# A helical minibinder against a Synechococcus DUF2808 protein

Target, a DUF2808 domain-containing protein from an unclassified Synechococcus: MKTITLSITACSLLTCLAHDVAAKTIFITPPIEVKIHNPSSIEYQRNKTTLSIVVPENAGTPLESVALHQLPNIEAWNWGKAEPTVYLGEYSIRAKGIKNLAKTKRSISDRLITIQLIPAIEPGQQVNIVFRGSNPEASVYQWATKMTPFGENPITYDGPTLRLNVYEPDYFR

Starting binder, 83 residues: DELREILKSKQKFGEIFQKLQSDFYEKYENDPNFKKAEELLYEFGRKYKNSKERLEKVEELYKEFLKGYSVEEMIEVLKEKLQ

In silico complex, binder last:
């Protein structure tokens, strides 16, 4: 079931199956404003990659986690060794964020990263998750996103595909 | 085949260079000479075009790094390798 676009039949099923829906947690209105920012665009330079997610006021449940699956590329994105920092509000290039508000799980290849937010992000908030790593070789980097609501038996939401460009140093000169 | 070897070399270069960068920053980032060393490391990443040669060179550099040089010594190693 796609969580955002409920057909008339799907809405009827949700109403008729209130007890089963109460046992499963979904976003009523899922986060669709998901953006990734990287102010350092030159290959190999240190970066401050920031994932920004707006949890709608009518999401119906907090955001517990987001996973990024990197689409095929020769290089994996370098998220850095440290756990990310987190802040609420609008994206700011200068914001440093607060430690210990997120935990990550990373695949061996670094092509899957799952970020659990602690505490979960409430409806109506915007969260910014700040990673300090290094840019890989100049290329286009892309991720599929999946977001998990806070609650029992959560059903994930497939979010937008994100993209960052990395450039060679002479590209802008 | 040849194409597979080229792609494997490119992927392994990326893995080793990323690990080298991470260890490099952890060791040297608070040193007053770090910025010079960082710029030389960027130049090293771009120096070689052939995928197998790039991999060989980054493996050599990482082995040198693991010898425990000061940032000043590592700058000289990088300058020598960039000649």
């Amino acid at each position: 079931m796609k969580t955002i676009t409920l057909s008339i039949t799907a809405c009827s099923l949700l109403t008729c199956l209130a007890h089963d829906v109460a046992a499963k947690t979904i976003f009523i209105t899922p986060p669709i404003e998901v953006k990734i920012h990287n102010p350092s665009s030159i290959e190999y330079q240190r970066n401050k990659t920031t994932l920004s997610i707006v949890v709608p006021e009518n999401a119906g449940t907090p955001l517990e986690s987001v996973a990024l699956h990197q689409l095929p590329n020769i290089e994996a994105w370098n998220w850095g060794k440290a756990e990310p920092t987190v802040y609420l509000g609008e994206y700011s290039i200068r914001a440093k964020g607060i430690k210990n508000l997120a935990k990550t799980k990373r695949s061996i290849s670094d092509r899957l990263i799952t970020i659990q937010l602690i505490p979960a992000i409430e409806p109506g908030q915007q969260v910014n998750i700040v990673f300090r790593g290094s840019n890989p070789e100049a290329s286009v980097y892309q991720w599929a996103t999946k977001m998990t609501p806070f609650g029992e038996n959560p059903i994930t939401y497939d979010g937008p595909t994100l993209r960052l460009n990395v450039y060679e140093p002479d590209y802008f000169r | 085949d040849e194409l597979r070897e080229i792609l494997k070399s490119k992927q392994k270069f990326g893995e080793i260079f990323q690990k080298l960068q991470s260890d490099f920053y952890e060791k040297y980032e608070n040193d007053p000479n770090f910025k010079k060393a960082e710029e030389l490391l960027y130049e090293f990443g771009r120096k070689y075009k052939n995928s197998k040669e790039r991999l060989e060179k980054v493996e050599e550099l990482y082995k040198e790094f693991l010898k425990g040089y000061s940032v000043e010594e590592m700058i000289e190693v990088l300058k020598e390798k960039l000649q």

The site on the target combined strand residues Tyr44, Gln45 and Arg46 with loop residues including Glu43, Ile74, Ala76, Asn78, Lys81 and Glu137. The binder's first helix ran from Ile74 past Tyr44 to Lys81, its second lay against target residues 43 to 46, and Arg54 of its third reached Tyr44 and Glu137. Both chains have a Glu43 and an Arg46; every mutation below is in the binder.

All structures and binding outcomes here were computed, and none was measured.

## 1. Aspartate in place of Ser22

Aspartate in place of Ser22 was predicted to strengthen binding. In the first helix, serine had only grazed the target's Lys81. Aspartate packed against that lysine and hydrogen-bonded to the target's Asn78, although binder residues Phe34 and Glu38 lost hold of the target's Arg46. A hydrogen-bond acceptor with a negative charge probably suited this spot beside an amide and a lysine. The mutation was carried forward.

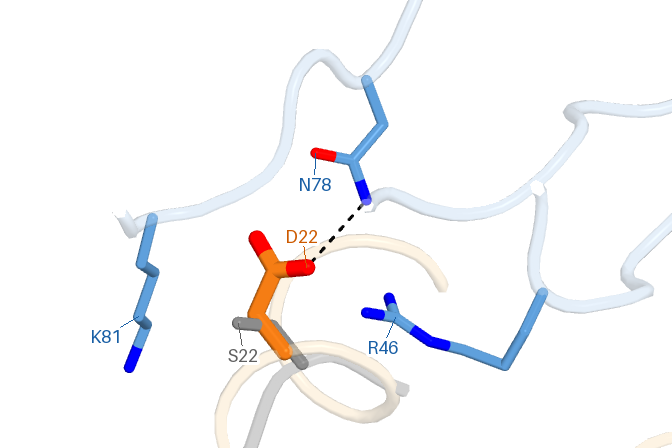
Ser22 (gray) and its aspartate replacement (orange), with target residues Arg46, Asn78 and Lys81 (blue). These views use one predicted model apiece and draw its polar contacts as dashes; only those that persist from model to model count as bonds in the text.

## 2. Glutamine in place of Glu43

With glutamine in place of the binder's Glu43, the mutant was expected to bind far less avidly than the best design so far. This second-helix glutamate had made no consistent contact with the target, yet the mutant could not be docked with confidence. The contacts offered no explanation, and glutamate stayed.

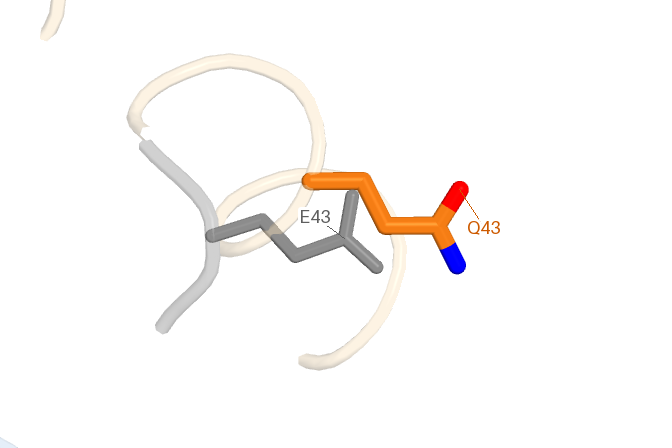
Glutamine in place of binder Glu43, overlaid on the earlier pose, with no target residue near enough to draw.

## 3. Alanine in place of Gly45

With alanine in place of Gly45, computed binding came out much stronger than for the best design so far. Glycine, in the second helix, had hardly reached the target's Tyr44, whereas alanine packed against it. Binder Tyr42 shifted its hydrogen bond from the backbone of the target's Arg46 to that of Tyr44, and binder Arg46 formed a salt bridge with the target's Glu43. Binder Arg54 let go of Tyr44 and Glu137.

The added methyl group plausibly filled a gap beside the ring, and alanine also favors a helix more than glycine does. It joined Asp22 in the best design so far.

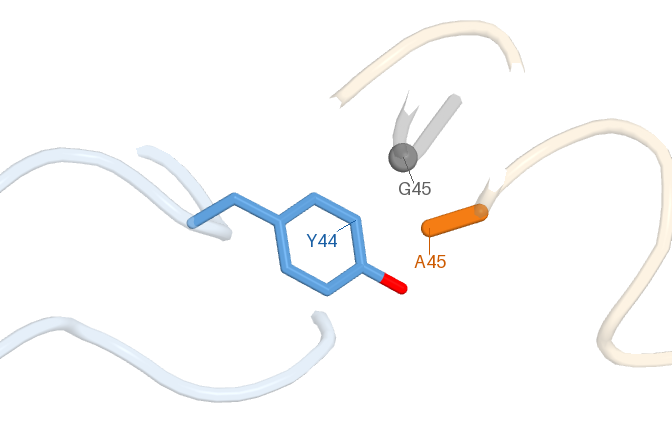
Alanine in place of Gly45, with the target's Tyr44.

## 4. Arginine in place of Gln21

The mutant with arginine in place of Gln21 had sharply reduced predicted affinity. From the first helix, glutamine had hydrogen-bonded to the backbone of the target's Tyr44. With arginine, no reliable binding arrangement emerged. A longer, charged side chain may have been unable to fit so close to the target's main chain. Glutamine was retained.

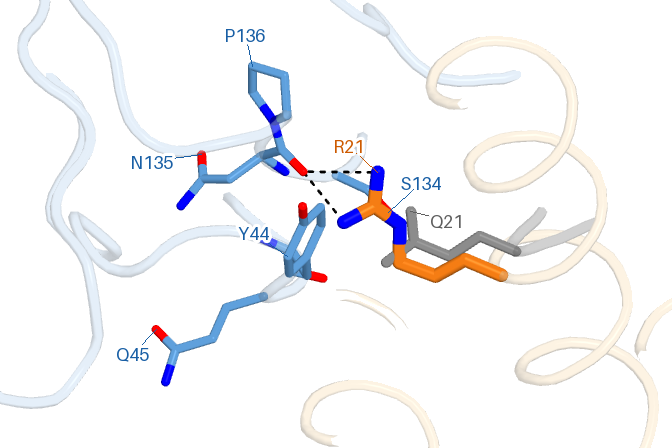
Arginine in place of Gln21, with target residues Tyr44, Gln45, Ser134, Asn135 and Pro136.

## 5. Arginine in place of Lys10

Arginine in place of Lys10 was predicted to be detrimental to binding. Like lysine, it packed on the target's Ile74 from the first helix, and it added a salt bridge to Glu137. However, binder Leu7 left Ile74, and binder Lys49, which in the best design so far paired with the target's Glu43 and Glu137, lost those partners. Binder Arg54 returned to Tyr44 and Glu137. The new charge pair apparently displaced more useful contacts, and the mutation was dropped.

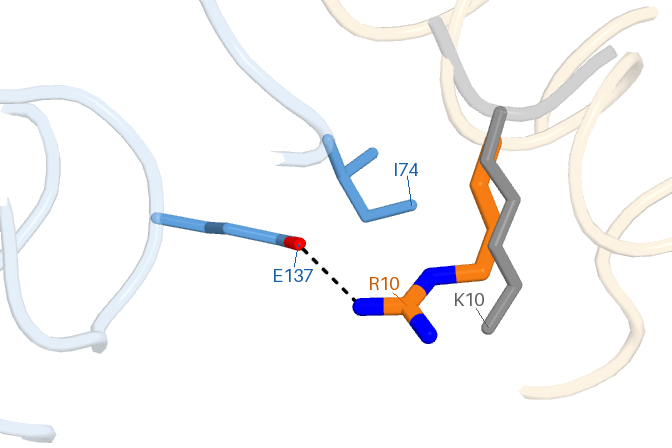
Arginine in place of Lys10, with the target's Ile74 and Glu137.

## 6. Alanine in place of Asp23

Alanine in place of Asp23 greatly weakened modelled binding. The first-helix aspartate had formed a salt bridge with the target's Lys81, while alanine made no lasting contact. No other contact changed, which suggested that this charge pair mattered even with the binder's acidic Asp22 and Glu26 nearby. Asp23 was kept.

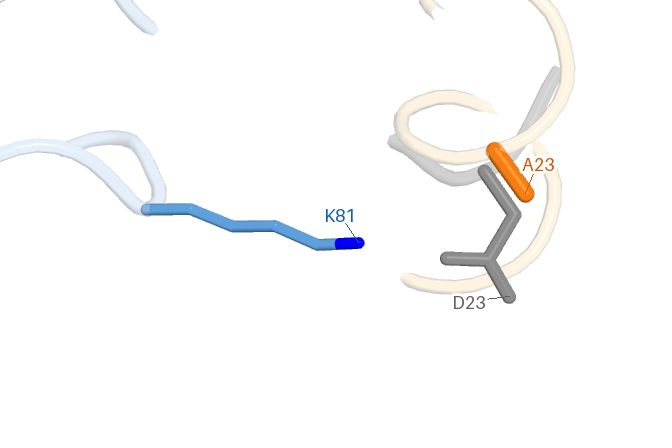
Alanine in place of Asp23, with the target's Lys81.

## 7. Histidine in place of Lys49

With histidine in place of Lys49, the binder was expected to hold the target less avidly. Lysine's salt bridges from the second helix to the target's Glu43 and Glu137 gave way to hydrogen bonds with Tyr44 and Glu137. Binder Tyr42 also lost its bond to the Tyr44 backbone, and binder Arg46 its bridge to Glu43. Shorter and mostly uncharged, histidine was probably a poorer partner for this acidic patch. It was not adopted.

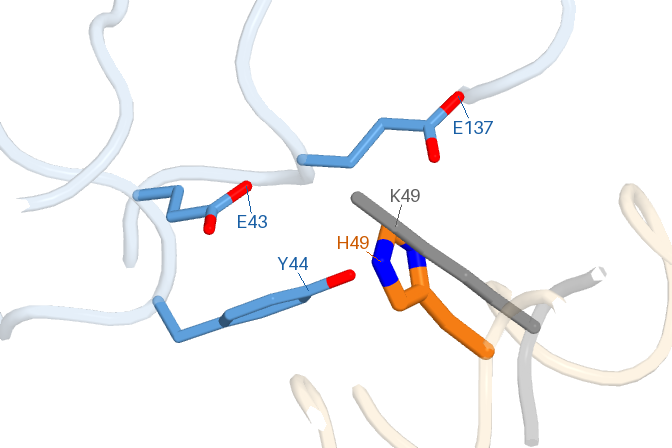
Histidine in place of Lys49, with target residues Glu43, Tyr44 and Glu137.

## 8. Valine in place of Lys10

With valine in place of Lys10, predicted binding came out far weaker than for the best design so far. Lysine had rested on the target's Ile74, but the valine mutant's position on the target was uncertain. Although hydrophobic, valine is short, branched and less comfortable in a helix. Together with the arginine result, this suggested that the position suited a long, slender side chain. Lysine remained.

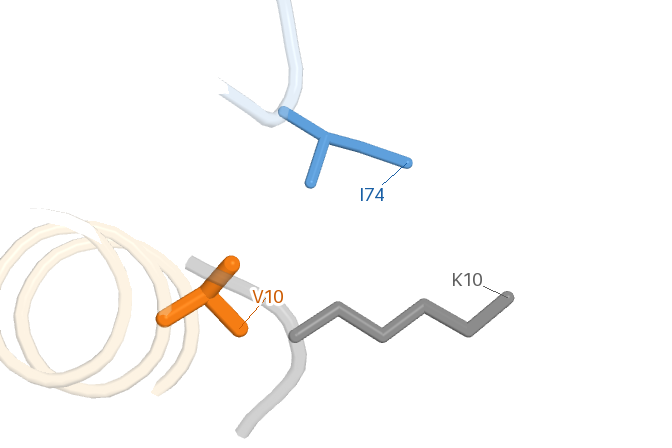
Valine in place of Lys10, overlaid on the earlier pose, with the target's Ile74.

## 9. Valine in place of Ala45

Valine in place of Ala45 was roughly neutral for predicted affinity. It packed on the target's Tyr44 as alanine had, while binder Tyr42 lost its hydrogen bond to that residue's backbone. There seemed to be room for a slightly larger nonpolar group, but no net benefit from it. Alanine stayed.

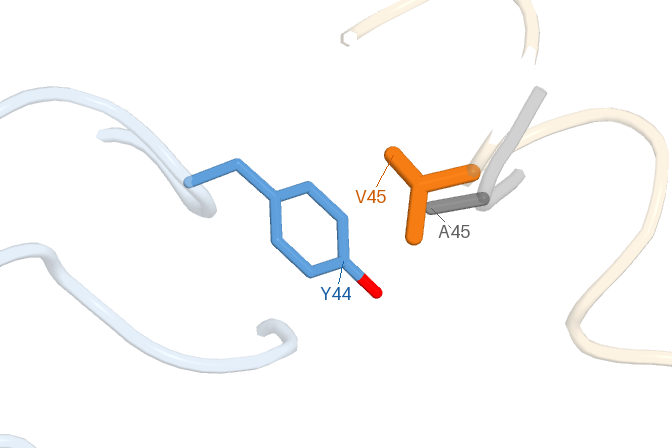
Valine in place of Ala45, with the target's Tyr44.

## 10. Asparagine in place of Leu7

Asparagine in place of Leu7 was predicted to be highly detrimental. Leucine, early in the first helix, had packed on the target's Ile74, which asparagine only brushed. Binder Lys49 lost its salt bridges too, as Arg54 returned to the target's Tyr44 and Glu137. A small polar amide likely made poor cover for the isoleucine, letting the binder shift. Leucine was retained.

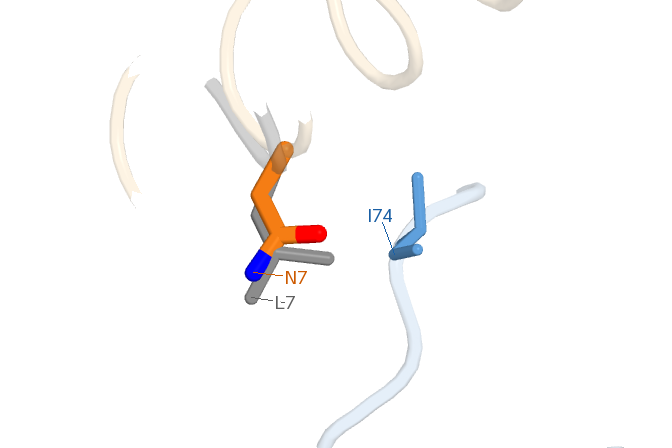
Asparagine in place of Leu7, with the target's Ile74.

## 11. Asparagine in place of Lys49

Asparagine in place of Lys49 weakened computed binding. Where lysine had bridged the target's Glu43 and Glu137, asparagine held no steady contact. Binder Arg54 again engaged Tyr44 and Glu137, and binder Gln11 came off Ile74. As with histidine, the likely cost was the loss of a long, positively charged side chain. The mutation was set aside.

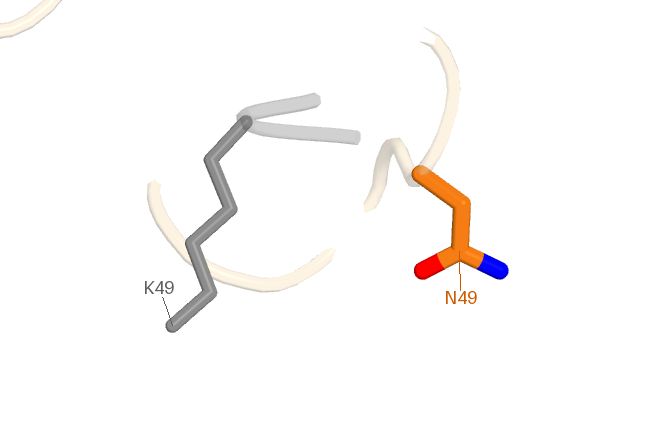
Asparagine in place of Lys49, with the old binder overlaid on the new pose and no target residue close enough to draw.

## 12. Asparagine in place of Phe17

With asparagine in place of Phe17, the mutant was expected to bind less avidly. The first-helix phenylalanine had packed on the target's Tyr44, and asparagine scarcely reached it. Binder Asp22, Tyr42 and Arg54 found new polar contacts, but Gln11 left the target's Ile74, Tyr42 left the Tyr44 backbone, and binder Arg46 left Glu43. The new contacts apparently could not replace a nonpolar ring against the tyrosine. Phenylalanine stayed.

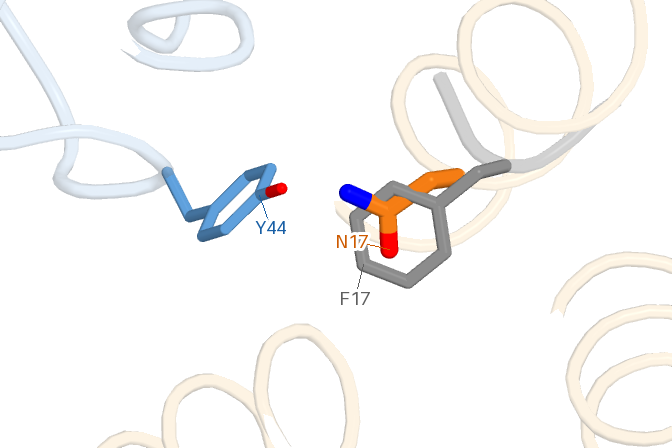
Asparagine in place of Phe17, with the target's Tyr44.

## 13. Lysine in place of Gln18

With lysine in place of Gln18, modelled binding came out much weaker than for the best design so far. From the first helix, glutamine had hydrogen-bonded to the backbone of the target's Ala76 and packed on Asn78. Lysine preserved the packing but exchanged the backbone bond for a salt bridge with the target's Asp110. Binder Lys49 lost its bridges while Arg54 paired with Glu137. The backbone bond seemed the more valuable anchor, and glutamine was kept.

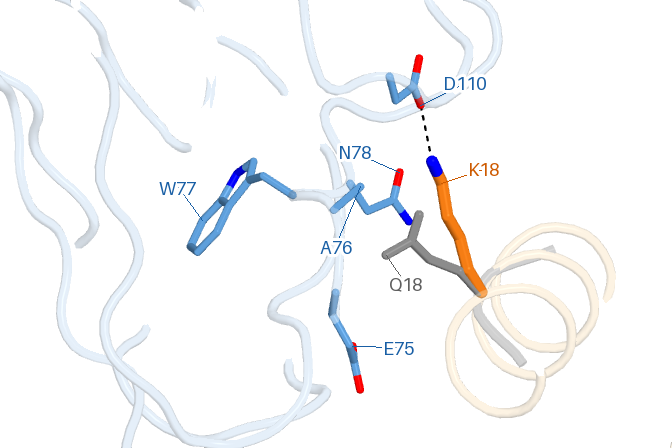
Lysine in place of Gln18, with target residues Glu75, Ala76, Trp77, Asn78 and Asp110.

## 14. Methionine in place of Gln11

The mutant with methionine in place of Gln11 had greatly reduced predicted affinity. In the best design so far, this first-helix glutamine had lain against the target's Ile74. Methionine would ordinarily suit such a neighbor, yet no dependable complex was obtained, and the contacts did not reveal why. The mutation was discarded.

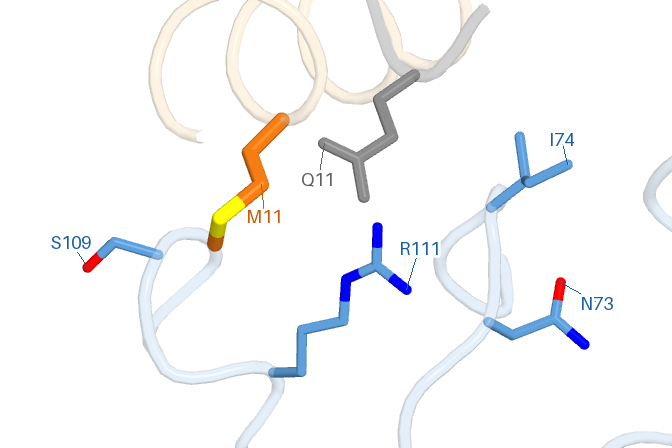
Methionine in place of Gln11, overlaid on the earlier pose, with target residues Asn73, Ile74, Ser109 and Arg111.

## 15. Tyrosine in place of Phe17

Tyrosine in place of Phe17 was predicted to harm binding. Its ring still packed on the target's Tyr44, and binder Arg54 regained Tyr44 and Glu137. As with asparagine here, though, binder Gln11, Tyr42 and Arg46 lost their respective contacts with the target's Ile74, Tyr44 backbone and Glu43. Both replacements introduced a polar group, suggesting that the position preferred a wholly nonpolar ring. Phe17 remained.

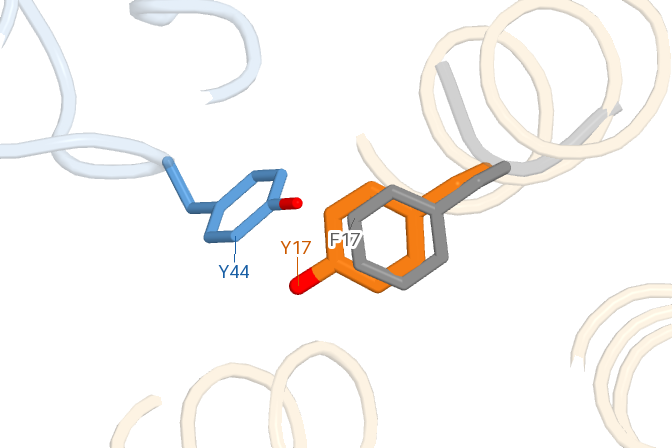
Tyrosine in place of Phe17, with the target's Tyr44.

## 16. Asparagine in place of Gln18

Asparagine in place of Gln18 severely weakened computed binding. It still packed on the target's Asn78 but, being a methylene shorter, missed the Ala76 backbone. Binder Gln11 left Ile74, and Arg54 again paired with Glu137 as Lys49 lost its bridges. Lysine had forfeited the same backbone bond, so the position probably needed both glutamine's amide and its reach. Glutamine stayed.

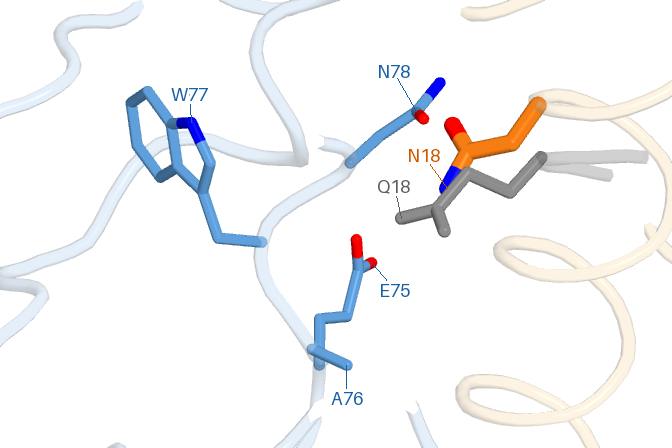
Asparagine in place of Gln18, with target residues Glu75, Ala76, Trp77 and Asn78.

## 17. Arginine in place of Tyr42

With arginine in place of Tyr42, the binder was expected to bind more avidly than the best design so far. Like tyrosine, arginine reached from the second helix to pack on the target's Tyr44 and Gln45 and hydrogen-bond to the Tyr44 backbone. The only addition was binder Lys49 packing against Glu137, so the contacts explained little of the gain. Extra positive charge near the target's Glu43 may have helped. The mutation was kept.

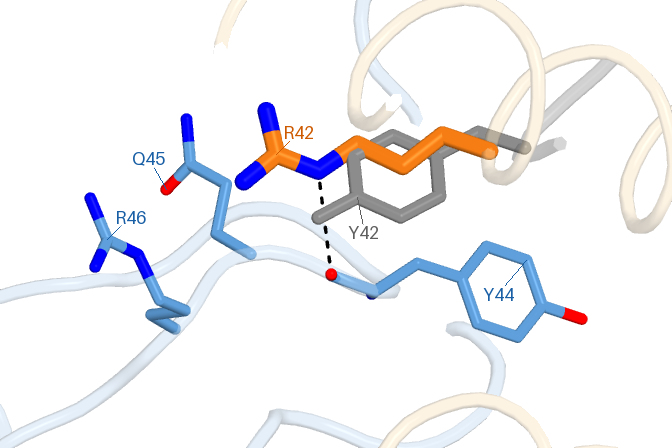
Arginine in place of Tyr42, with target residues Tyr44, Gln45 and Arg46.

## The resulting design

The best design overall carried Asp22, Arg42 and Ala45. Its interface was modelled with confidence, and it was predicted to bind far more strongly than the starting binder.

Final sequence: DELREILKSKQKFGEIFQKLQDDFYEKYENDPNFKKAEELLREFARKYKNSKERLEKVEELYKEFLKGYSVEEMIEVLKEKLQ

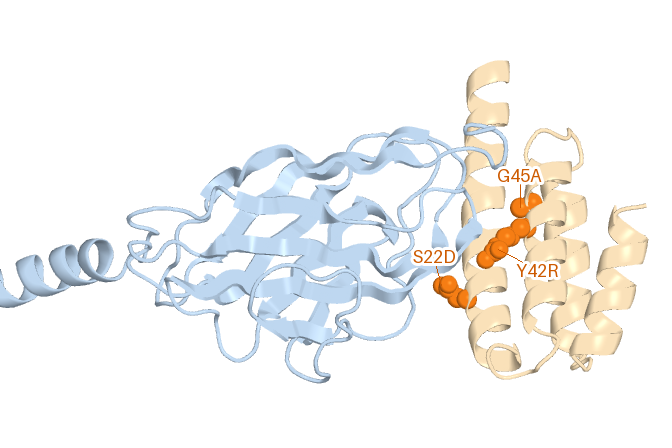
The final complex, with the target pale blue, the binder pale orange and the mutated side chains as orange spheres.

## What this target wants from a binder

The predictions favored close packing around the target's Tyr44: phenylalanine at binder position 17 and a small nonpolar side chain at 45, where alanine sufficed. They favored hydrogen bonds to the target's backbone, from Gln18 to Ala76 and from Gln21 and Arg42 to Tyr44. Beside the target's Ile74, they preferred Leu7, Lys10 and Gln11, although Gln11 was not a steady contact in the final model.

The favored charges complemented the target's own. The binder's Asp22, Asp23 and Glu26 gathered around Lys81, while its Arg46 met the target's Glu43 and its Lys49 met both Glu43 and Glu137. Binder Glu26 and Arg46 were never varied, so their roles rested on contacts alone.

The predictions argued against polar groups at binder positions 7 and 17, against altering the glutamines at 11, 18 and 21, and against removing the charge at 23, 49 or even the noncontacting 43. They also gave little reason to chase extra salt bridges: those from Arg10, Lys18 and Arg54 appeared in mutants with weaker computed binding, often as Lys49 lost its partners.